# Substitutions in a minibinder against a Thiohalobacter DUF302 protein

The target, a DUF302 domain-containing protein from Thiohalobacter: MDDDITSVKDSFVSALEGRNYTIVNILDVQRALENRGIEAEPIVLVEFINLSKAYLVTTSDKRFELFAPLRAAIFGEQDGVRLLILRPKFIGDTLGQEHLSDPARAVLKEFDRDLRDVAETVRNGGF

The starting 84-residue minibinder: DDDDDDDPVYNLYKDKSGNISWVNYKPNDDSWKFVLLLLLLHDALKADDDDDDDDEETIELLKKIVKKIKKFKKKMKKEEEEQQ

Structure prediction before any mutation:
């Protein structure tokens, strides 16, 4: 795993854990593909969730399982590193906000706000 | 307290100097599709890993997804270079 990718991943993970998110998995996508004979560039997928609240969304709309756990991608680009975090707001919009219960909408909004704060921490903290 | 922007992803870039900045969402930005392709890739990788078998159909699916990921990655790189 690239040192710059590892640095961003560590910062992102630390910010998530500081906000009570559990890291479900960290997948070295390049390694997994190369083990199967498929050439790939470095990509890391981070899966995370706040387990105590995710249940409210899943019970409201089981299609949320397609987007659970929450995920972010970290990869090399133009000698730098990109961090992309799929927004819970976008997930809610994709499912159709009108199809979600009020508690589920509130939880997705809270998750979305948390991830904005996580991203800001990564941008500011330790660099 | 509502996040009203239409961006489907939070997008940060760490440059060569170590500076991290927000990347502004643009019309026709396909970054959310890139993340969704990674979700599909992860699901396919997890299914194949559980069986211990090299399922030919799964390997072909993985190759197709990787090809699309490379295409989107090249598109994003090209658009950023044109803005510099």
């Amino acid at each position: 795993m690239d040192d710059d990718i590892t640095s961003v991943k560590d910062s992102f993970v630390s910010a998530l854990e500081g906000r009570n998110y559990t890291i479900v998995n960290i997948l070295d996508v390049q390694r997994a593909l190369e083990n199967r004979g498929i050439e790939a560039e470095p990509i890391v997928l981070v899966e995370f969730i706040n387990l105590s609240k995710a249940y409210l969304v899943t019970t409201s709309d089981k299609r949320f399982e397609l987007f659970a756990p929450l995920r972010a991608a970290i990869f090399g680009e133009q000698d730098g590193v990109r961090l992309l975090i799929l927004r819970p707001k976008f997930i809610g919009d994709t499912l159709g906000q009108e199809h979600l219960s009020d508690p589920a909408r509130a939880v997705l909004k809270e998750f979305d706000r948390d991830l904005r704060d996580v991203a800001e921490t990564v941008r500011n903290g330790g660099f | 307290d509502d996040d009203d922007d239409d961006d489907p992803v939070y997008n940060l870039y760490k440059d060569k100097s170590g500076n991290i900045s927000w990347v502004n969402y643009k019309p026709n930005d396909d970054s959310w599709k890139f993340v969704l392709l990674l979700l599909l890739l992860h699901d396919a990788l997890k299914a194949d890993d559980d069986d211990d078998d090299d399922d030919e159909e799964t390997i072909e699916l993985l190759k197709k997804i990787v090809k699309k990921i490379k295409k989107f990655k090249k598109k994003m790189k090209k658009e950023e270079e044109e803005q510099q």

The binder's first strand pairs with the target's strand around L83 and I85, and its second lies against the target helix bearing A119 and R123. Two binder helices cover the surface running from target L33 to F75 and L84.

All structures and changes in binding here are predictions, not measurements. Each step modifies the parent sequence, meaning the best design so far.

## Step 1

L39->V is predicted to bind better and becomes the parent sequence. Both side chains rest against target R71 from the first helix, so this contact does not explain the gain. Nearby, binder H42 picks up a hydrogen bond to target N25, which may contribute.

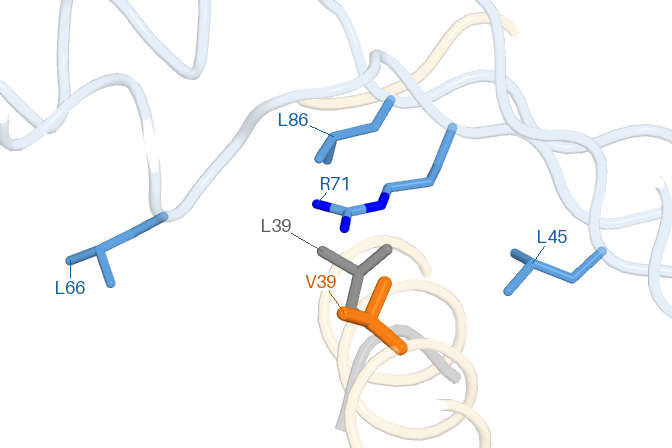
L39->V near target L45, R71 and L86, with the old side chain gray, the new one orange and target residues blue. In every panel, a dashed line is a polar contact in that particular model; the description keeps to bonds found in a majority of the models.

## Step 2

With Y10->G + D15->E + I69->V, predicted affinity falls sharply, and the binder cannot be placed reliably. Binder D15 and I69 only graze the target, whereas first-strand Y10 lies against target I85, R87, D112, L115 and R116. Losing that ring is the likeliest cause, though it is not tested alone.

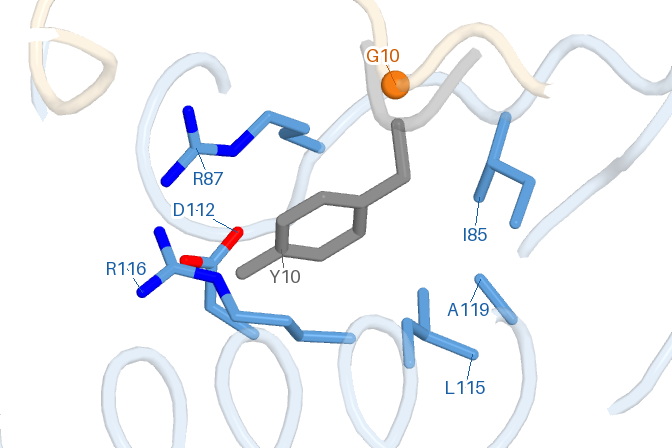
Y10->G among target I85, R87, D112, L115 and R116.

## Step 3

V39->F is a poorer predicted binder. The ring keeps target R71 and reaches L86, but binder H42 loses its bond to target N25. Extra bulk may unsettle the neighbors in this setting.

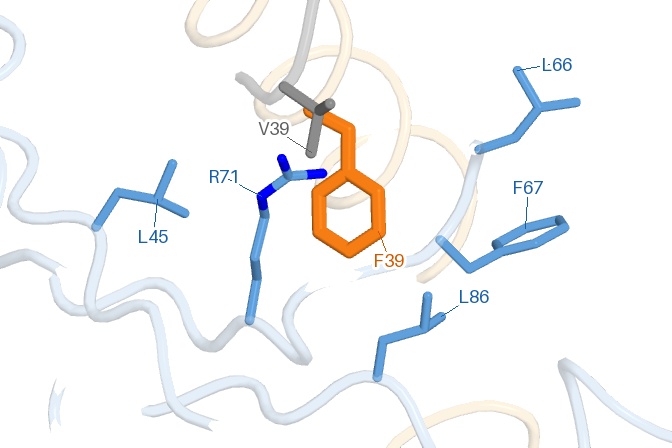
V39->F beside target R71 and L86.

## Step 4

The predicted effect of D1->Q + P8->M + V35->M is negative. Binder Q1 skims target R116, and M8 preserves proline's loop contacts. In the first helix, M35 extends beyond target L84 to R71, A72 and A73, while binder D6 loses a salt bridge to target K89. No single culprit stands out.

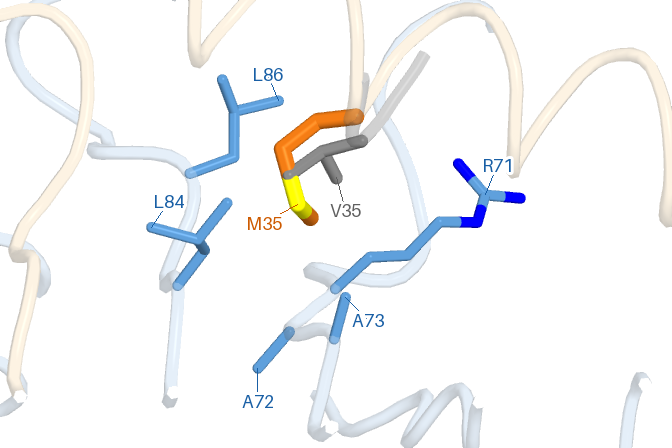
V35->M with target R71, A72, A73 and L84.

## Step 5

K77->F leaves predicted affinity about the same. The second-helix lysine hardly reaches target Q78, while the ring rests on target E77 and Q78. These polar partners probably offer a hydrophobic group little.

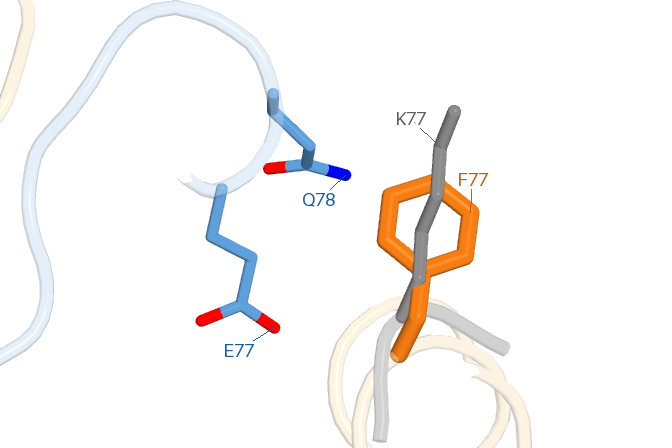
Binder K77->F beside target E77 and Q78.

## Step 6

Y10->F + I20->W has a neutral predicted effect. Binder F10 retains the backbone pairing and most of the packing, but loses hydrogen bonds to target R87 and D112. On the second strand, W20 adds target V8 to V122 and R123. The ring at position 10 may matter more than its hydroxyl, unless W20 masks a loss.

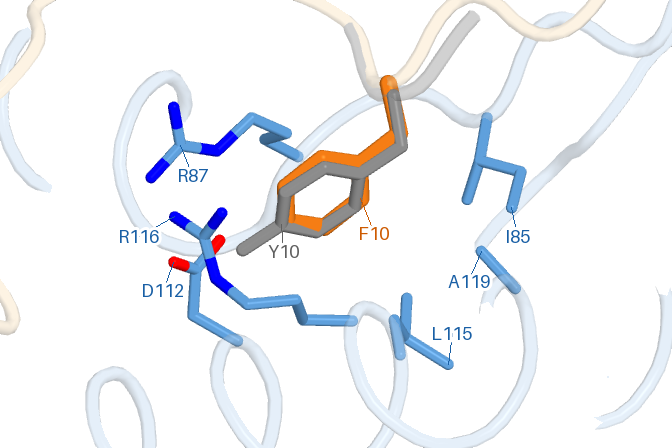
Y10->F among target I85, R87, D112 and L115.

## Step 7

D7->G + K14->Q + L41->D is predicted to bind worse. Binder G7 keeps its backbone bond to target R87, but Q14 gives up lysine's contacts with target S7 and V8. In the first helix, D41 loses leucine's hold on target L33, a hydrophobic partner ill suited to a carboxylate. Either loss could be responsible.

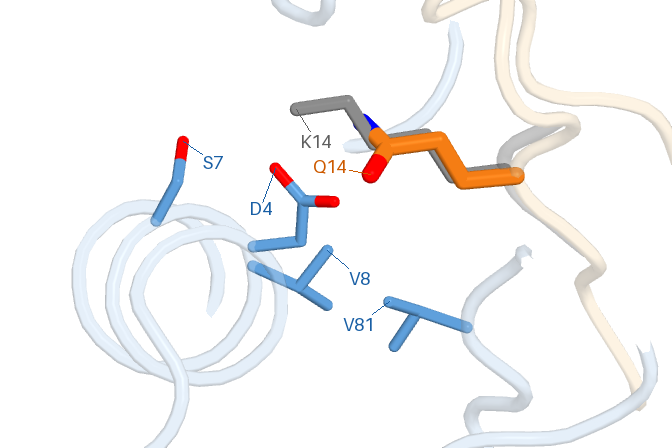
K14->Q near target S7, V8 and V81.

## Step 8

Predicted affinity holds steady with E81->Q. This second-helix position goes from no lasting contact to brushing target Q78, so its charge seems unimportant.

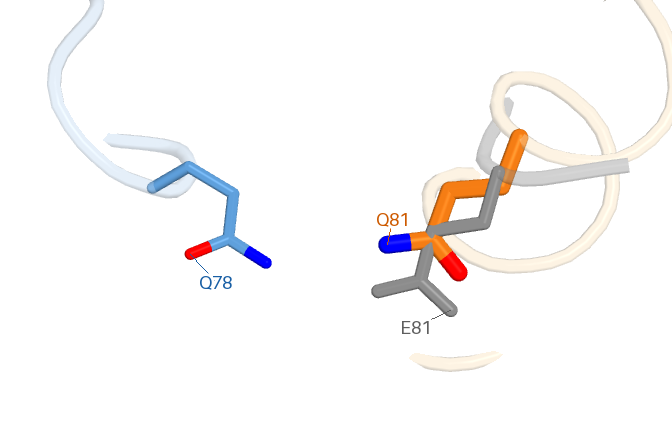
E81->Q near target Q78.

## Step 9

V39->F + L45->I + D48->A is a better predicted binder, and all three first-helix substitutions carry forward. Binder F39 keeps target R71, adds a backbone hydrogen bond to it, and reaches A72 and L86. Binder I45 trades target R36 for L27 and L33 while keeping A32, a good match for a branched hydrocarbon. Binder A48 gives up the salt bridge to target R36.

Since F39 alone lowers predicted affinity in step 3, the benefit presumably comes from the other substitutions or from the combination.

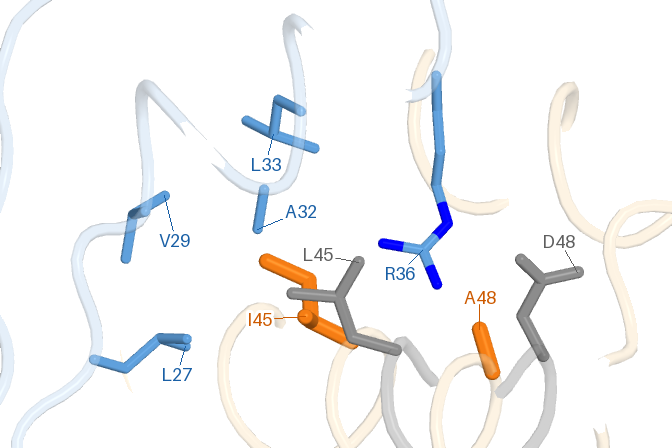
L45->I + D48->A by target L27, A32, L33 and R36.

## Step 10

The predicted effect of V9->F + K73->R is strongly negative. First-strand F9 adds target L84 to I85 and L86, and second-helix R73 adds a salt bridge to target E77. However, binder V35 loses target L84, and binder D7 loses its backbone bond to target R87. Crowding by the ring is plausible but unproven.

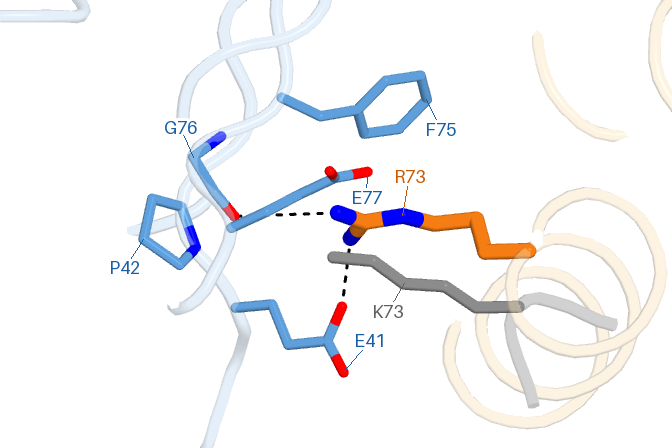
K73->R with target E41, F75, G76 and E77.

## Step 11

P8->A + V35->L makes no clear difference to predicted binding. Like proline, binder A8 bonds to the backbone of target R87 and touches F90. Binder L35 spreads from target L84 to A73, I85 and L86, without evident benefit.

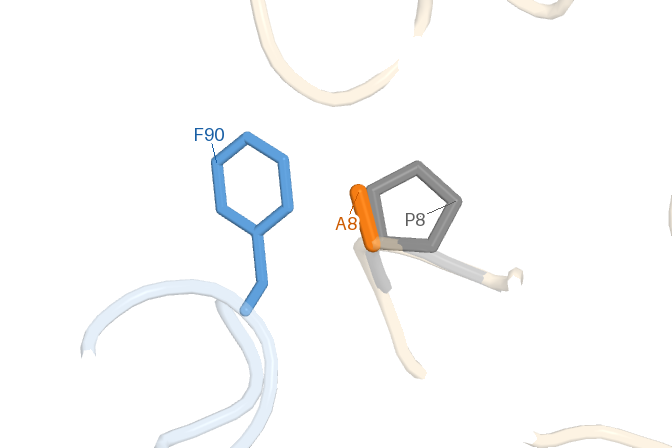
P8->A against target F90.

## Step 12

Predicted affinity rises with W22->F + K73->Y, giving a new parent sequence. Second-strand F22 still covers target A119, E120 and R123, without tryptophan's hydrogen bond to E120. Binder Y73 leaves target E41, F75 and G76 to lie against and hydrogen-bond with target E77. Binder F39 also shifts toward target L45 and E47. The rings may simply fit better, but their contributions cannot be separated.

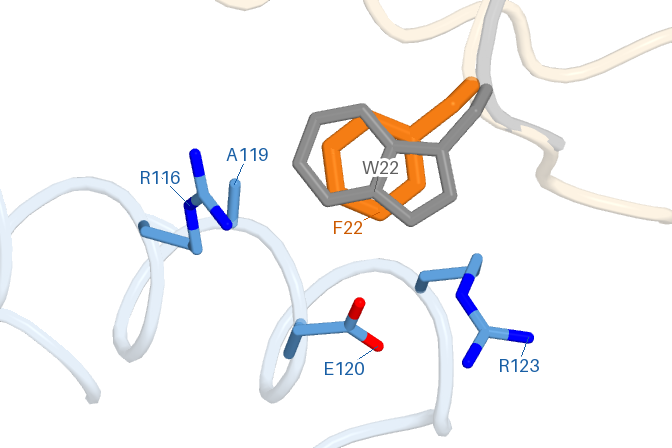
W22->F against target A119, E120 and R123.

## Step 13

Y13->L + F22->E is predicted to bind far worse. First-strand L13 still touches target G80 and R82, but cannot reproduce tyrosine's hydrogen bonds to the backbone of target E77 and G80. Binder E22 loses nearly all the ring's packing and may be repelled by target E120.

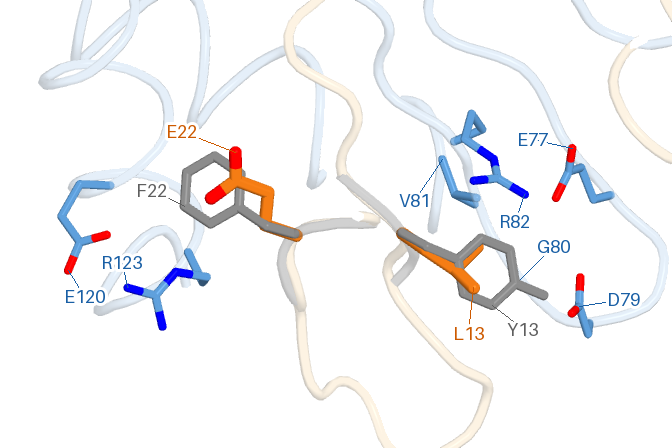
Y13->L + F22->E with target E77, G80, R82, E120 and R123.

## Step 14

For K14->L + K77->R, the predicted effect is negative. Binder L14 keeps its backbone pairing with target V81 but swaps V8 for V122, R123 and F127. Binder R77 behaves like lysine, attracted to target E77 and close to the positive R82. That points tentatively to position 14, although binder D6 also loses its salt bridge to target K89.

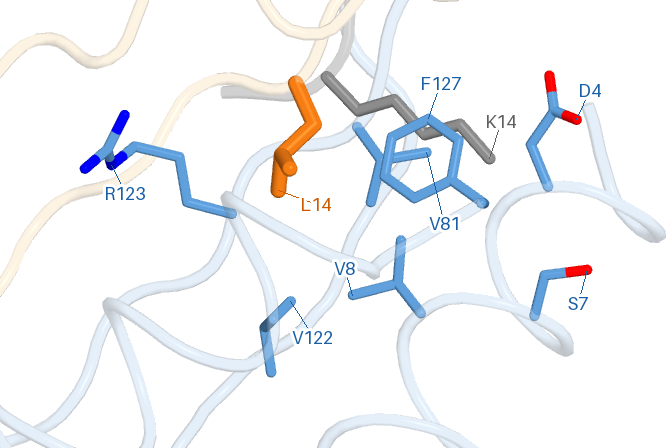
K14->L among target V8, V81, V122, R123 and F127.

## Step 15

L12->Q + F22->I is a much poorer predicted binder. First-strand Q12 keeps target L83 but replaces packing on A119 and R123 with a hydrogen bond to the A119 backbone. Binder I22 makes no lasting contact. Together they probably leave the target helix poorly covered.

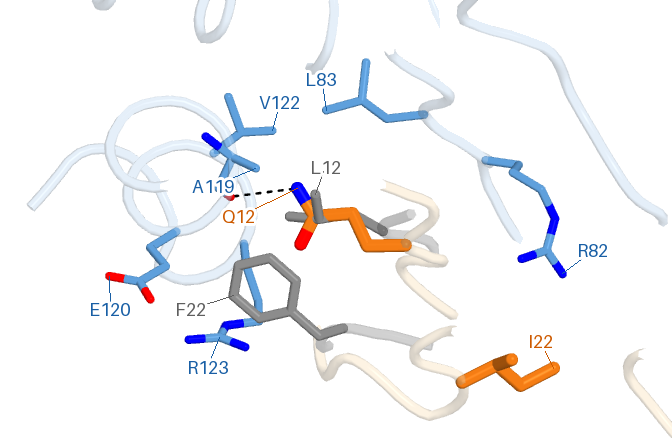
L12->Q + F22->I by target L83, A119 and R123.

## Step 16

Predicted affinity falls steeply with Y13->S + Y25->F + K63->V. Binder loop position 25 stays clear of the target, and second-helix V63 touches target I38 as lysine does. Binder S13 is too short to retain tyrosine's packing and hydrogen bonds around target G80, making it the main suspect.

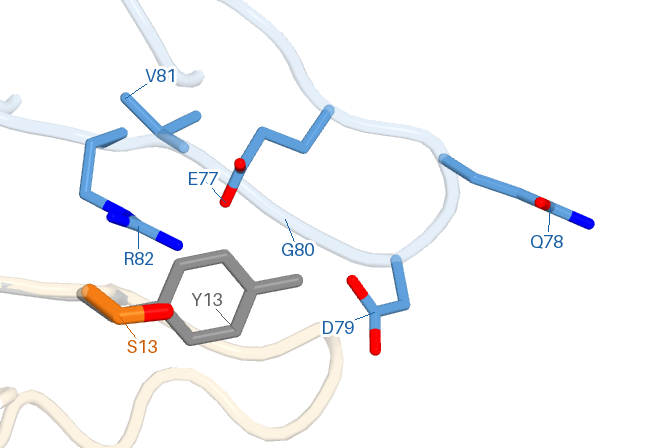
Y13->S beside target E77, G80, V81 and R82.

## What this target wants

The best design comes from step 12 and is predicted to bind far better than the start, with a confidently modelled interface. It carries W22->F + L39->F + L45->I + D48->A + K73->Y.

Its sequence: DDDDDDDPVYNLYKDKSGNISFVNYKPNDDSWKFVLLLFLLHDAIKAADDDDDDDEETIELLKKIVKKIKKFYKKMKKEEEEQQ

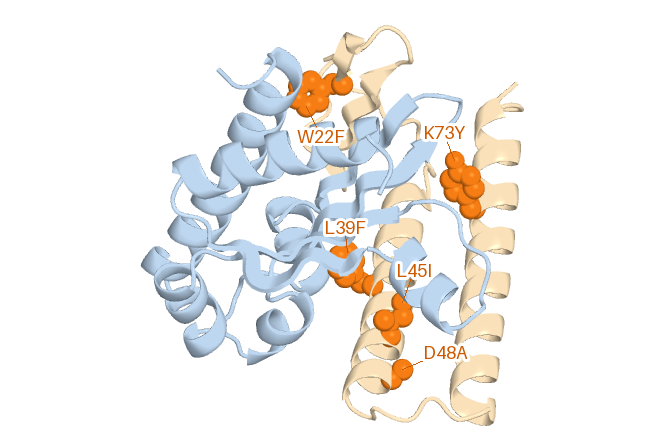
The final complex, with the target pale blue, the binder pale orange and side chains differing from the start as orange spheres.

The predictions favor a binder strand paired with target V81 through R87, carrying an aromatic at position 10, leucine at 12, tyrosine at 13 and lysine at 14. An aromatic at binder 22 covers target A119 and R123. These preferences are inferred from combined substitutions.

In the binder's helices, the predictions favor hydrophobic side chains at 39 and 45, with the best size at 39 depending on its neighbors. Tyrosine at 73 suits target E77, while binder 77 and 81 appear tolerant.

Avoid stripping the rings from binder 10, 13 or 22, and be wary of polar residues at 12 or 41 and extra bulk at 9. Touching more target residues does not by itself improve predicted binding.